# Varying a minibinder against ribonuclease VapC

The target is ribonuclease VapC from Pseudomonadota: MRAPPPVLVVDAAVLISAVFGRSAGIIAKVRRAAILVTTDRVLAEARRRIELGLNRPDLLALLDELADALTVVPVADLDMLLDDAAASLRDAVASRNGSTRDAHVLALAWNIDADVWTTDRDFAGAGVATWSTPNLMRGLGQAARDGEP

The starting binder has 94 residues: MTKDEFVKEFLELVKTGKLSDSKIFSKYENEVVKHMPEITVEEMVKFLIELYKKKDKNKFEYVLILYKRKEPEKAPELYERLMKKIEEYDKENN

Predicted starting complex, target first:
Amino acid sequence: MRAPPPVLVVDAAVLISAVFGRSAGIIAKVRRAAILVTTDRVLAEARRRIELGLNRPDLLALLDELADALTVVPVADLDMLLDDAAASLRDAVASRNGSTRDAHVLALAWNIDADVWTTDRDFAGAGVATWSTPNLMRGLGQAARDGEP
Amino acid sequence: MTKDEFVKEFLELVKTGKLSDSKIFSKYENEVVKHMPEITVEEMVKFLIELYKKKDKNKFEYVLILYKRKEPEKAPELYERLMKKIEEYDKENN
Repeated sequence: MRAPPPVLVVDAAVLISAVFGRSAGIIAKVRRAAILVTTDRVLAEARRRIELGLNRPDLLALLDELADALTVVPVADLDMLLDDAAASLRDAVASRNGSTRDAHVLALAWNIDADVWTTDRDFAGAGVATWSTPNLMRGLGQAARDGEP
Repeated sequence: MTKDEFVKEFLELVKTGKLSDSKIFSKYENEVVKHMPEITVEEMVKFLIELYKKKDKNKFEYVLILYKRKEPEKAPELYERLMKKIEEYDKENN
């Protein structure tokens, strides 16, 4: 059973889920065990989907509060890695429309040797470990029991 | 570029606030990773305290994360010395 990672890159779906309350406490719990990082583009996507896609502009203040708990890296800081990350996603995700939209998430994870916290399989085979929320909670629960005498 | 050239240039860019330009930061980010084993804890503390003074939370945190991930054995000493410098700065300016 793999140990929970010390640094996680968070995707937009995880942030949106947290804003809608099913996992708000989960962000706080994970923050105690791992450093949470994301890109400015992840935040922009989450903002757009909450405000326009789901028509809940009332929740944008909560997204901003959650973002304060994260380290936010401008995608422009990752510019030299984006082409390689896009190529890796394209090669790994054979049937997913060839989308390289999430290359910035992969690039960030590579640069800081982090895993990705995501609800989706877009990163499978792209050279990064991924964690679903249930797998993270299982891993954190396991680590807590192992650390107790 | 050599490690000594990098340290001098990066510190100057931090002090002058030019690292807010992502094209500049991206260039030097690769040099940080390349030279990481040679950058001393003292040098990294100098970089981080200048970022702290500029109040650039995200750059401060990102540079700290990079060092901690690339040099985990040096991270405890870095944290101890950095916290002392931050405490000194905060006392003087609070």

Binder helix 4 lies along the target's T71–V73 strand and reaches target N111, I112 and D113, while binder helix 2 sits against target A76, D77 and M80. All structures and outcomes here are computed, with nothing measured in a lab.

Each candidate is built from and compared with the baseline, the best design so far. Residues belong to the binder unless marked as the target's.

## E29K+K54H

E29 in helix 2 hydrogen-bonds to target N111, while K54 in helix 3 makes no lasting contact. Should E29K+K54H be considered a gain-of-binding variant?

No, it is predicted to lose binding, and the start remains the baseline. No reliable bound arrangement emerges. Lysine may be a poor partner for target N111 because its side chain cannot accept a hydrogen bond, though K54H could also contribute.

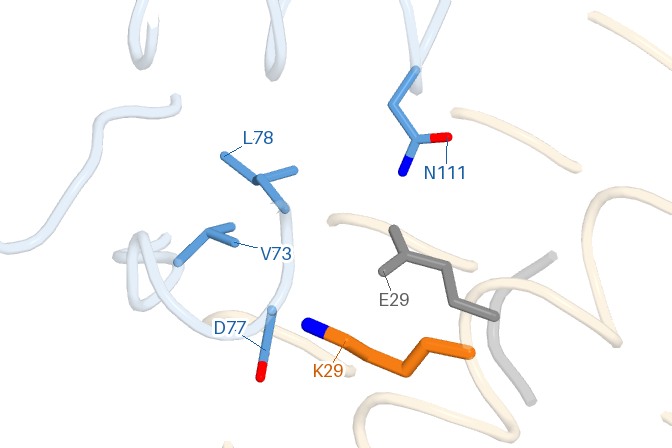
E29K is overlaid on the baseline pose near target V73, D77, L78 and N111, with the old side chain gray, the new one orange and target residues blue. Here and below, any dashes link polar atoms that lie close in one sampled model; the text goes by what most predictions agree on, which may be fewer bonds.

## E29Q+V32L

Suppose someone swaps in E29Q+V32L, altering that same partner of target N111 and a helix 2 residue outside the interface. Is that an upgrade for binding?

Yes, a large predicted upgrade, and this becomes the baseline. Q29 keeps the bond to target N111 and adds one to the backbone of target D77, while L32 stays off the target. Elsewhere, K57 gains a hydrogen bond to the backbone of target D68, and R69 replaces K70 in a salt bridge with target D113.

Glutamine's amide can both donate and accept hydrogen bonds, and it removes a negative charge beside acidic target D77. That plausibly helps, but its effect cannot be separated from that of V32L.

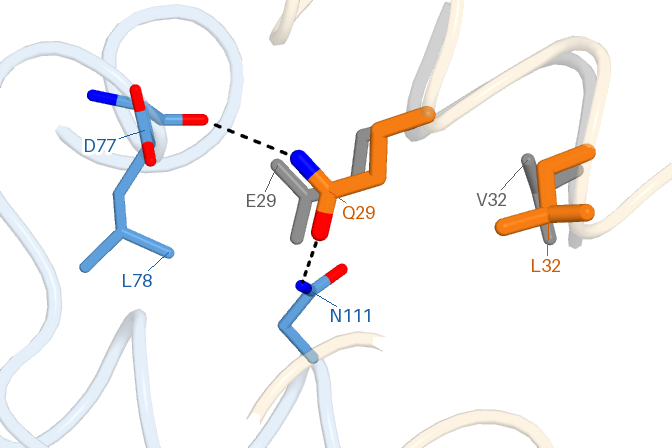
E29Q+V32L is shown with target D77, L78 and N111.

## Q29S+Y62N

Q29 links target D77 and N111. Y62 in helix 4 rests against target V73, L108 and I112 and hydrogen-bonds to target N111. Does Q29S+Y62N strengthen, weaken or preserve binding?

It weakens it greatly, by this prediction, and is dropped. The new contacts are uncertain, but serine is probably too short to span both partners, and asparagine cannot cover a hydrophobic patch as a ring does.

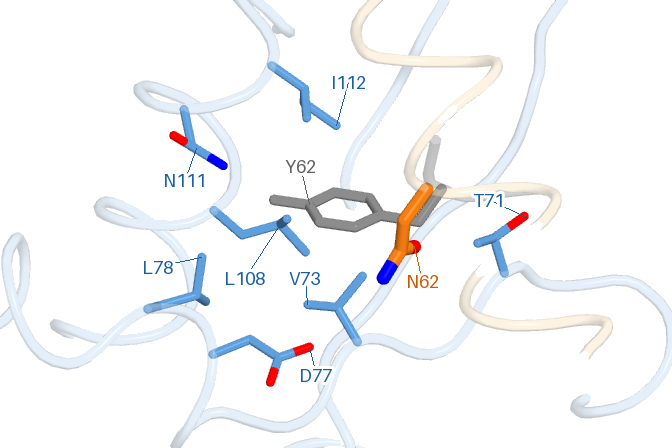
Y62N is overlaid on the baseline pose near target V73, L108, N111 and I112.

## N58W+R69V

In helix 4, N58 touches target V72 and hydrogen-bonds to its backbone. R69 lies against target P6, V7 and I112, bonds to the backbone of target I112 and D113, and pairs with the latter's charge. Should N58W+R69V count as a gain in binding?

No, predicted binding falls sharply, and the baseline stands. The binder cannot be placed reliably. Valine lacks arginine's reach and hydrogen-bond donors, and tryptophan may crowd the target strand.

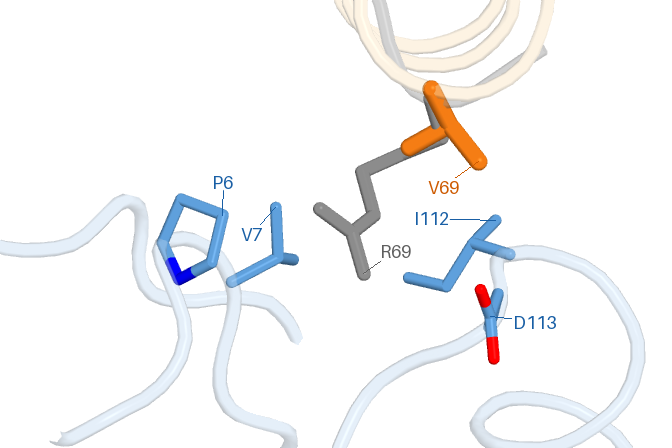
R69V is overlaid on the baseline pose near target P6, V7, I112 and D113.

## E61Q+I65L

In helix 4, E61 touches and hydrogen-bonds to target T71, while I65 nestles among target V7, I35, T71 and I112. Would swapping in E61Q+I65L be an upgrade?

No, it is a large predicted downgrade, with no dependable bound structure, and neither change is kept. Both look conservative, yet leucine branches farther from the backbone and may fit the patch poorly, while glutamine may accept the threonine's hydrogen bond less well.

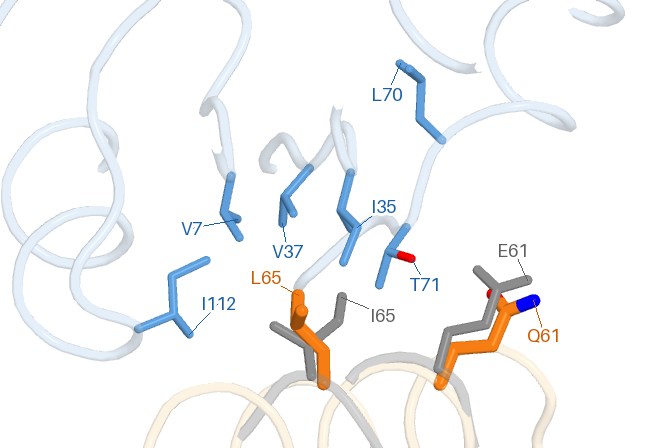
E61Q+I65L is shown with target V7, I35, V37, L70, T71 and I112.

## K57N+N58M

K57 in helix 4 hydrogen-bonds to the backbone of target D68 and L70, and N58 to that of target V72. What is your best estimate of how K57N+N58M affects binding?

Expected binding is much weaker, so the baseline holds. How this candidate would sit is unclear. Asparagine may fall short of lysine's partners, and methionine has no amide to offer the strand.

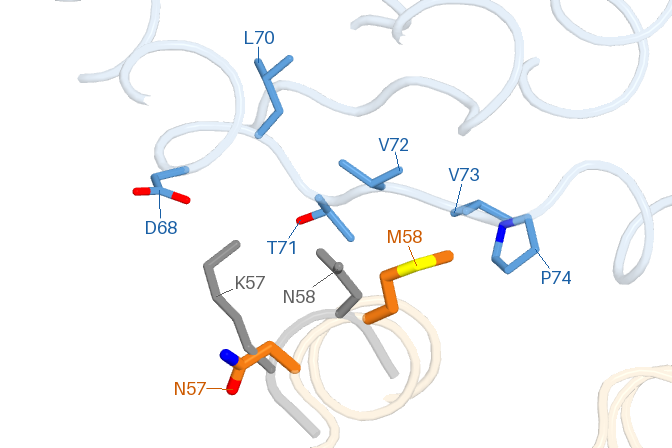
K57N+N58M is overlaid on the baseline pose near target D68, L70, T71 and V72.

## V14A+K68L

V14 in helix 1 has no stable contact with the target, and K68 in helix 4 only grazes target I35. Is V14A+K68L a gain-of-binding variant?

Yes, it is predicted to gain binding and becomes the baseline. Neither new residue holds a contact with the target, and K57 loses its bond to target D68, so the contacts do not explain the gain.

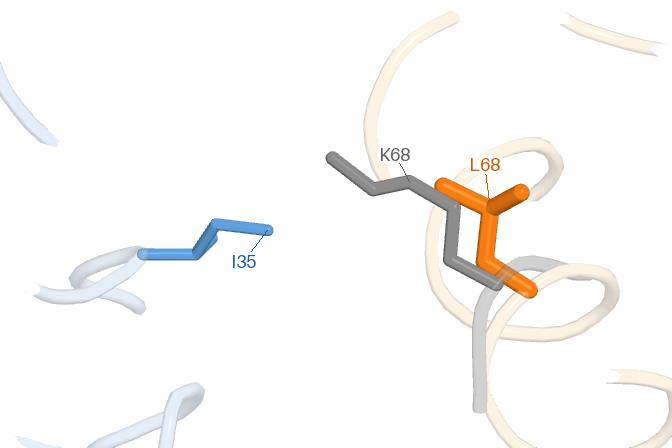
K68L is shown with target I35.

## K57H+K59N

K57 now bonds to the backbone of target L70, and K59, also in helix 4, forms a salt bridge with target D77. Suppose K57H+K59N goes in: is that an upgrade?

No, it is a steep downgrade in modelled binding and is set aside. Its placement is unresolved, but trading two long, positive side chains for shorter, largely neutral ones probably costs both reach and attraction to this acidic surface.

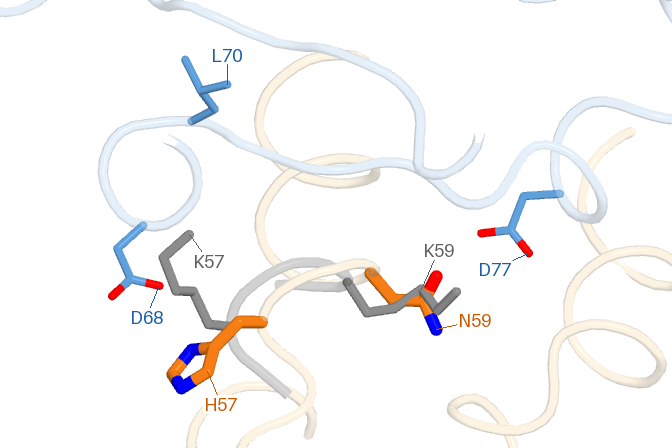
K57H+K59N is overlaid on the baseline pose near target D68, L70 and D77.

## S26Q+Y79M

S26 in helix 2 leans on target D77, while Y79 in helix 5 is outside the interface. Would you expect S26Q+Y79M to strengthen, weaken or preserve binding?

It roughly preserves it, by this prediction, and the baseline is unchanged. Q26 touches target D77 and M80 and hydrogen-bonds to the backbone of target D79 and M80, while the binder's M79 stays clear. Extra contacts need not help, perhaps because exposed hydrogen bonds merely replace those made with water.

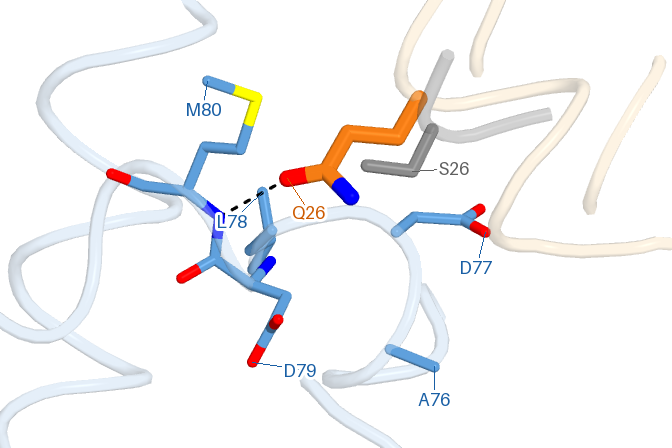
S26Q is shown with target A76, D77, L78, D79 and M80.

## K57G+R69Q

K57 holds the backbone of target L70. R69 rests on target V7 and I112 and bonds to the backbone of target I112 and D113. Should K57G+R69Q be considered a gain in binding?

No, a heavy loss is predicted, with no trustworthy complex, and the candidate is discarded. Glycine removes a side chain and may loosen helix 4, while the shorter, neutral glutamine probably cannot reproduce arginine's bonds.

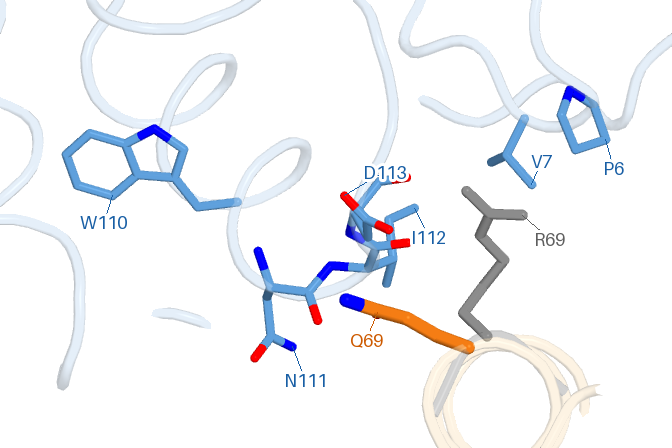
R69Q is overlaid on the baseline pose near target V7, N111, I112 and D113.

## Y62A+R69Y

Y62 covers target V73, L108 and I112, and R69 grips the backbone of target I112 and D113. If someone swaps in Y62A+R69Y, is binding upgraded?

No, the computed result is a major downgrade, and the baseline stays. The bound geometry is uncertain. Alanine likely leaves the hydrophobic patch uncovered, and a tyrosine two turns along seems unable to replace either the missing ring or arginine's donors.

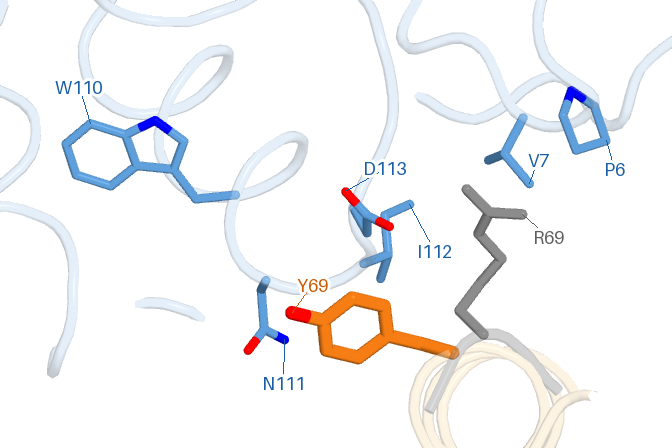
R69Y is overlaid on the baseline pose near target V7, N111, I112 and D113.

## E61H+I65Y

E61 hydrogen-bonds to target T71, and I65 fits against target I35, T71 and I112. Is E61H+I65Y likely to strengthen, weaken or preserve binding?

It weakens predicted binding severely and is not retained. No contacts can be assigned with confidence. Histidine may miss the threonine, and tyrosine may be too bulky. Together with the leucine candidate, this suggests that shape matters at position 65, although position 61 changes in both.

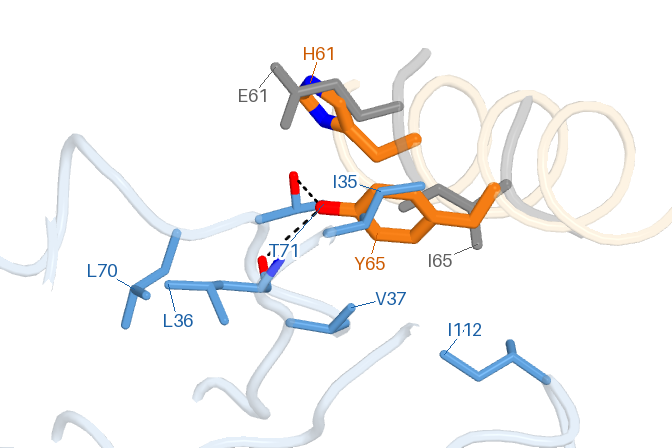
E61H+I65Y is shown with target I35, V37, T71 and I112.

## N58Y+R69F

N58 bonds to the target backbone at V72, and R69 does so at target I112 and D113. Does N58Y+R69F qualify as a gain-of-binding variant?

No, it is expected to bind far less well, and the baseline remains. No clear binding mode appears. Phenylalanine's side chain cannot donate hydrogen bonds and tyrosine's hydroxyl sits well beyond asparagine's amide, so both backbone attachments may be lost.

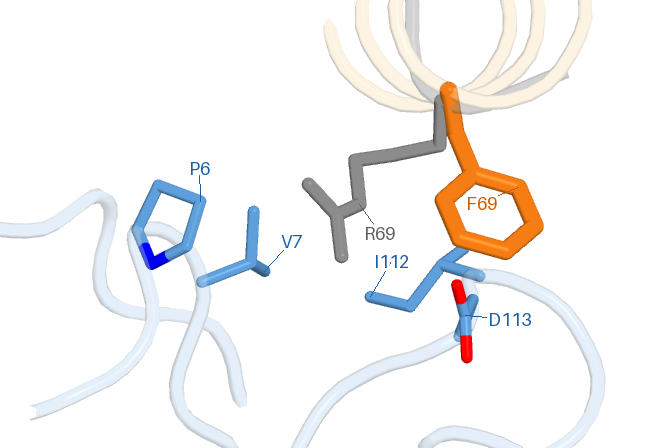
R69F is overlaid on the baseline pose near target P6, V7, I112 and D113.

## S26A+Y67M

S26 touches target D77 without a hydrogen bond, and Y67 in helix 4 has no regular partner on the target. Would S26A+Y67M be an upgrade for binding?

Yes, a predicted upgrade, and it becomes the baseline. A26 still touches target D77 and M67 stays out of the interface, so the contacts offer no explanation. Alanine favors helices more than serine does and may steady helix 2, but Y67M could equally be responsible.

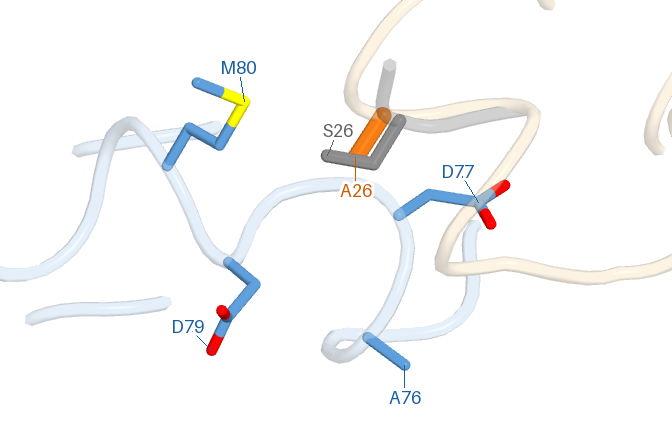
S26A is shown with target A76, D77, D79 and M80.

## F47L+K59I

F47 in helix 3 makes no sustained contact with the target, while K59 pairs with target D77. By your estimate, does F47L+K59I strengthen, weaken or preserve binding?

It weakens modelled binding greatly, leaving no convincing placement, and is dropped. Isoleucine cannot form the salt bridge, a likely cost shared with the K59N candidate, though F47L might also disturb the binder's fold.

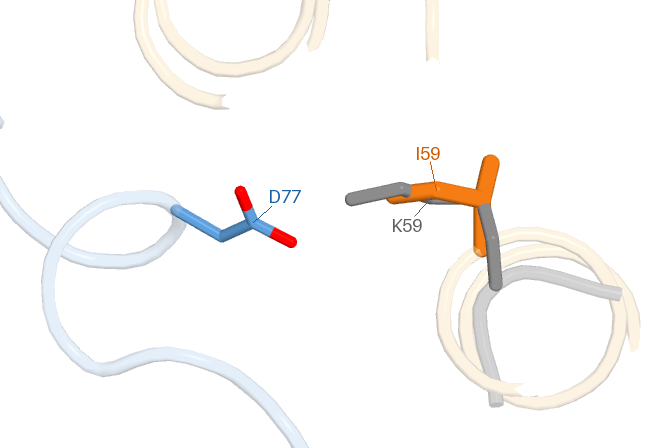
K59I is overlaid on the baseline pose near target D77.

## Y62N+I65V

Y62 contacts target V73, L108, N111 and I112, and one turn along, I65 meets target I35, T71 and I112. Should Y62N+I65V be considered a gain-of-binding variant?

No, a large loss is predicted, and the baseline is kept. The candidate's position on the target is in doubt, but shrinking both side chains probably leaves gaps around target I112.

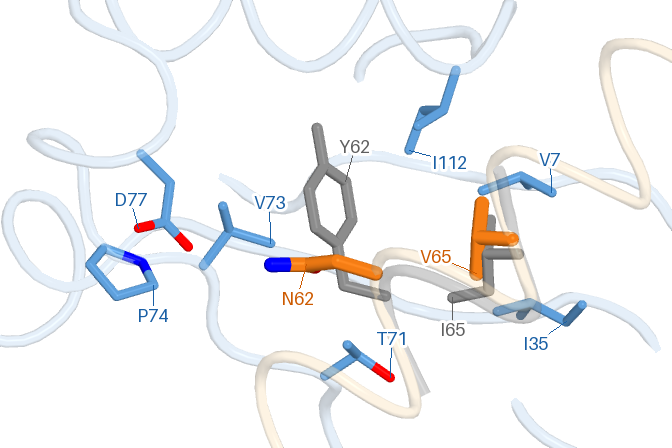
Y62N+I65V is overlaid on the baseline pose near target I35, T71, V73 and I112.

## The resulting design

The best design carries E29Q+V32L, V14A+K68L and S26A+Y67M. It ranks far above the start, and its interface is predicted with confidence.

Its sequence is: MTKDEFVKEFLELAKTGKLSDSKIFAKYQNELVKHMPEITVEEMVKFLIELYKKKDKNKFEYVLILMLRKEPEKAPELYERLMKKIEEYDKENN

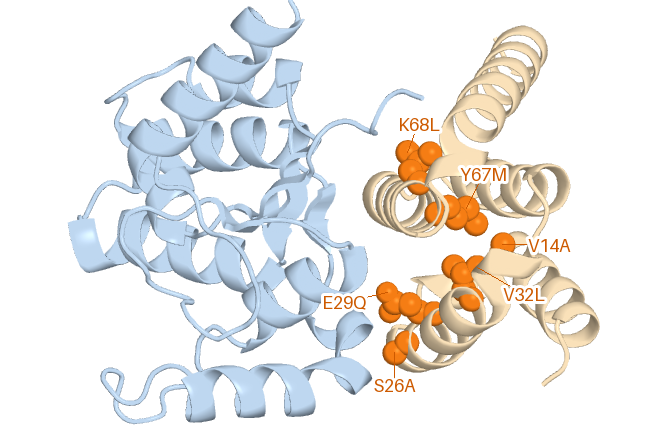
The whole final complex shows the target in pale blue and the binder in pale orange, with side chains that differ from the start as orange spheres.

## What this target wants from a binder

The predictions favor a helix 4 with a hydrophobic center: aromatic Y62 over target V73, L108 and I112, and branched I65 against target I35, T71 and I112. Around that center they favor polar side chains that reach the target's backbone, namely lysine at 57, asparagine at 58 and arginine at 69. E61 supplies a hydrogen bond to target T71, and K59 a positive charge for target D77.

On helix 2, they favor a neutral glutamine at 29, linking target D77 and N111. Position 26 appears tolerant, with alanine in the best design. S22, F25, N30, L66 and K70 also touch the target, but no candidate varies them.

Because the changes come in pairs, each single-position preference is an inference. The predictions argue against shrinking Y62, reshaping I65 together with E61, removing the charge at 59, or trading the backbone-binding residues for shorter or hydrophobic ones. Every predicted gain leaves those helix 4 residues in place.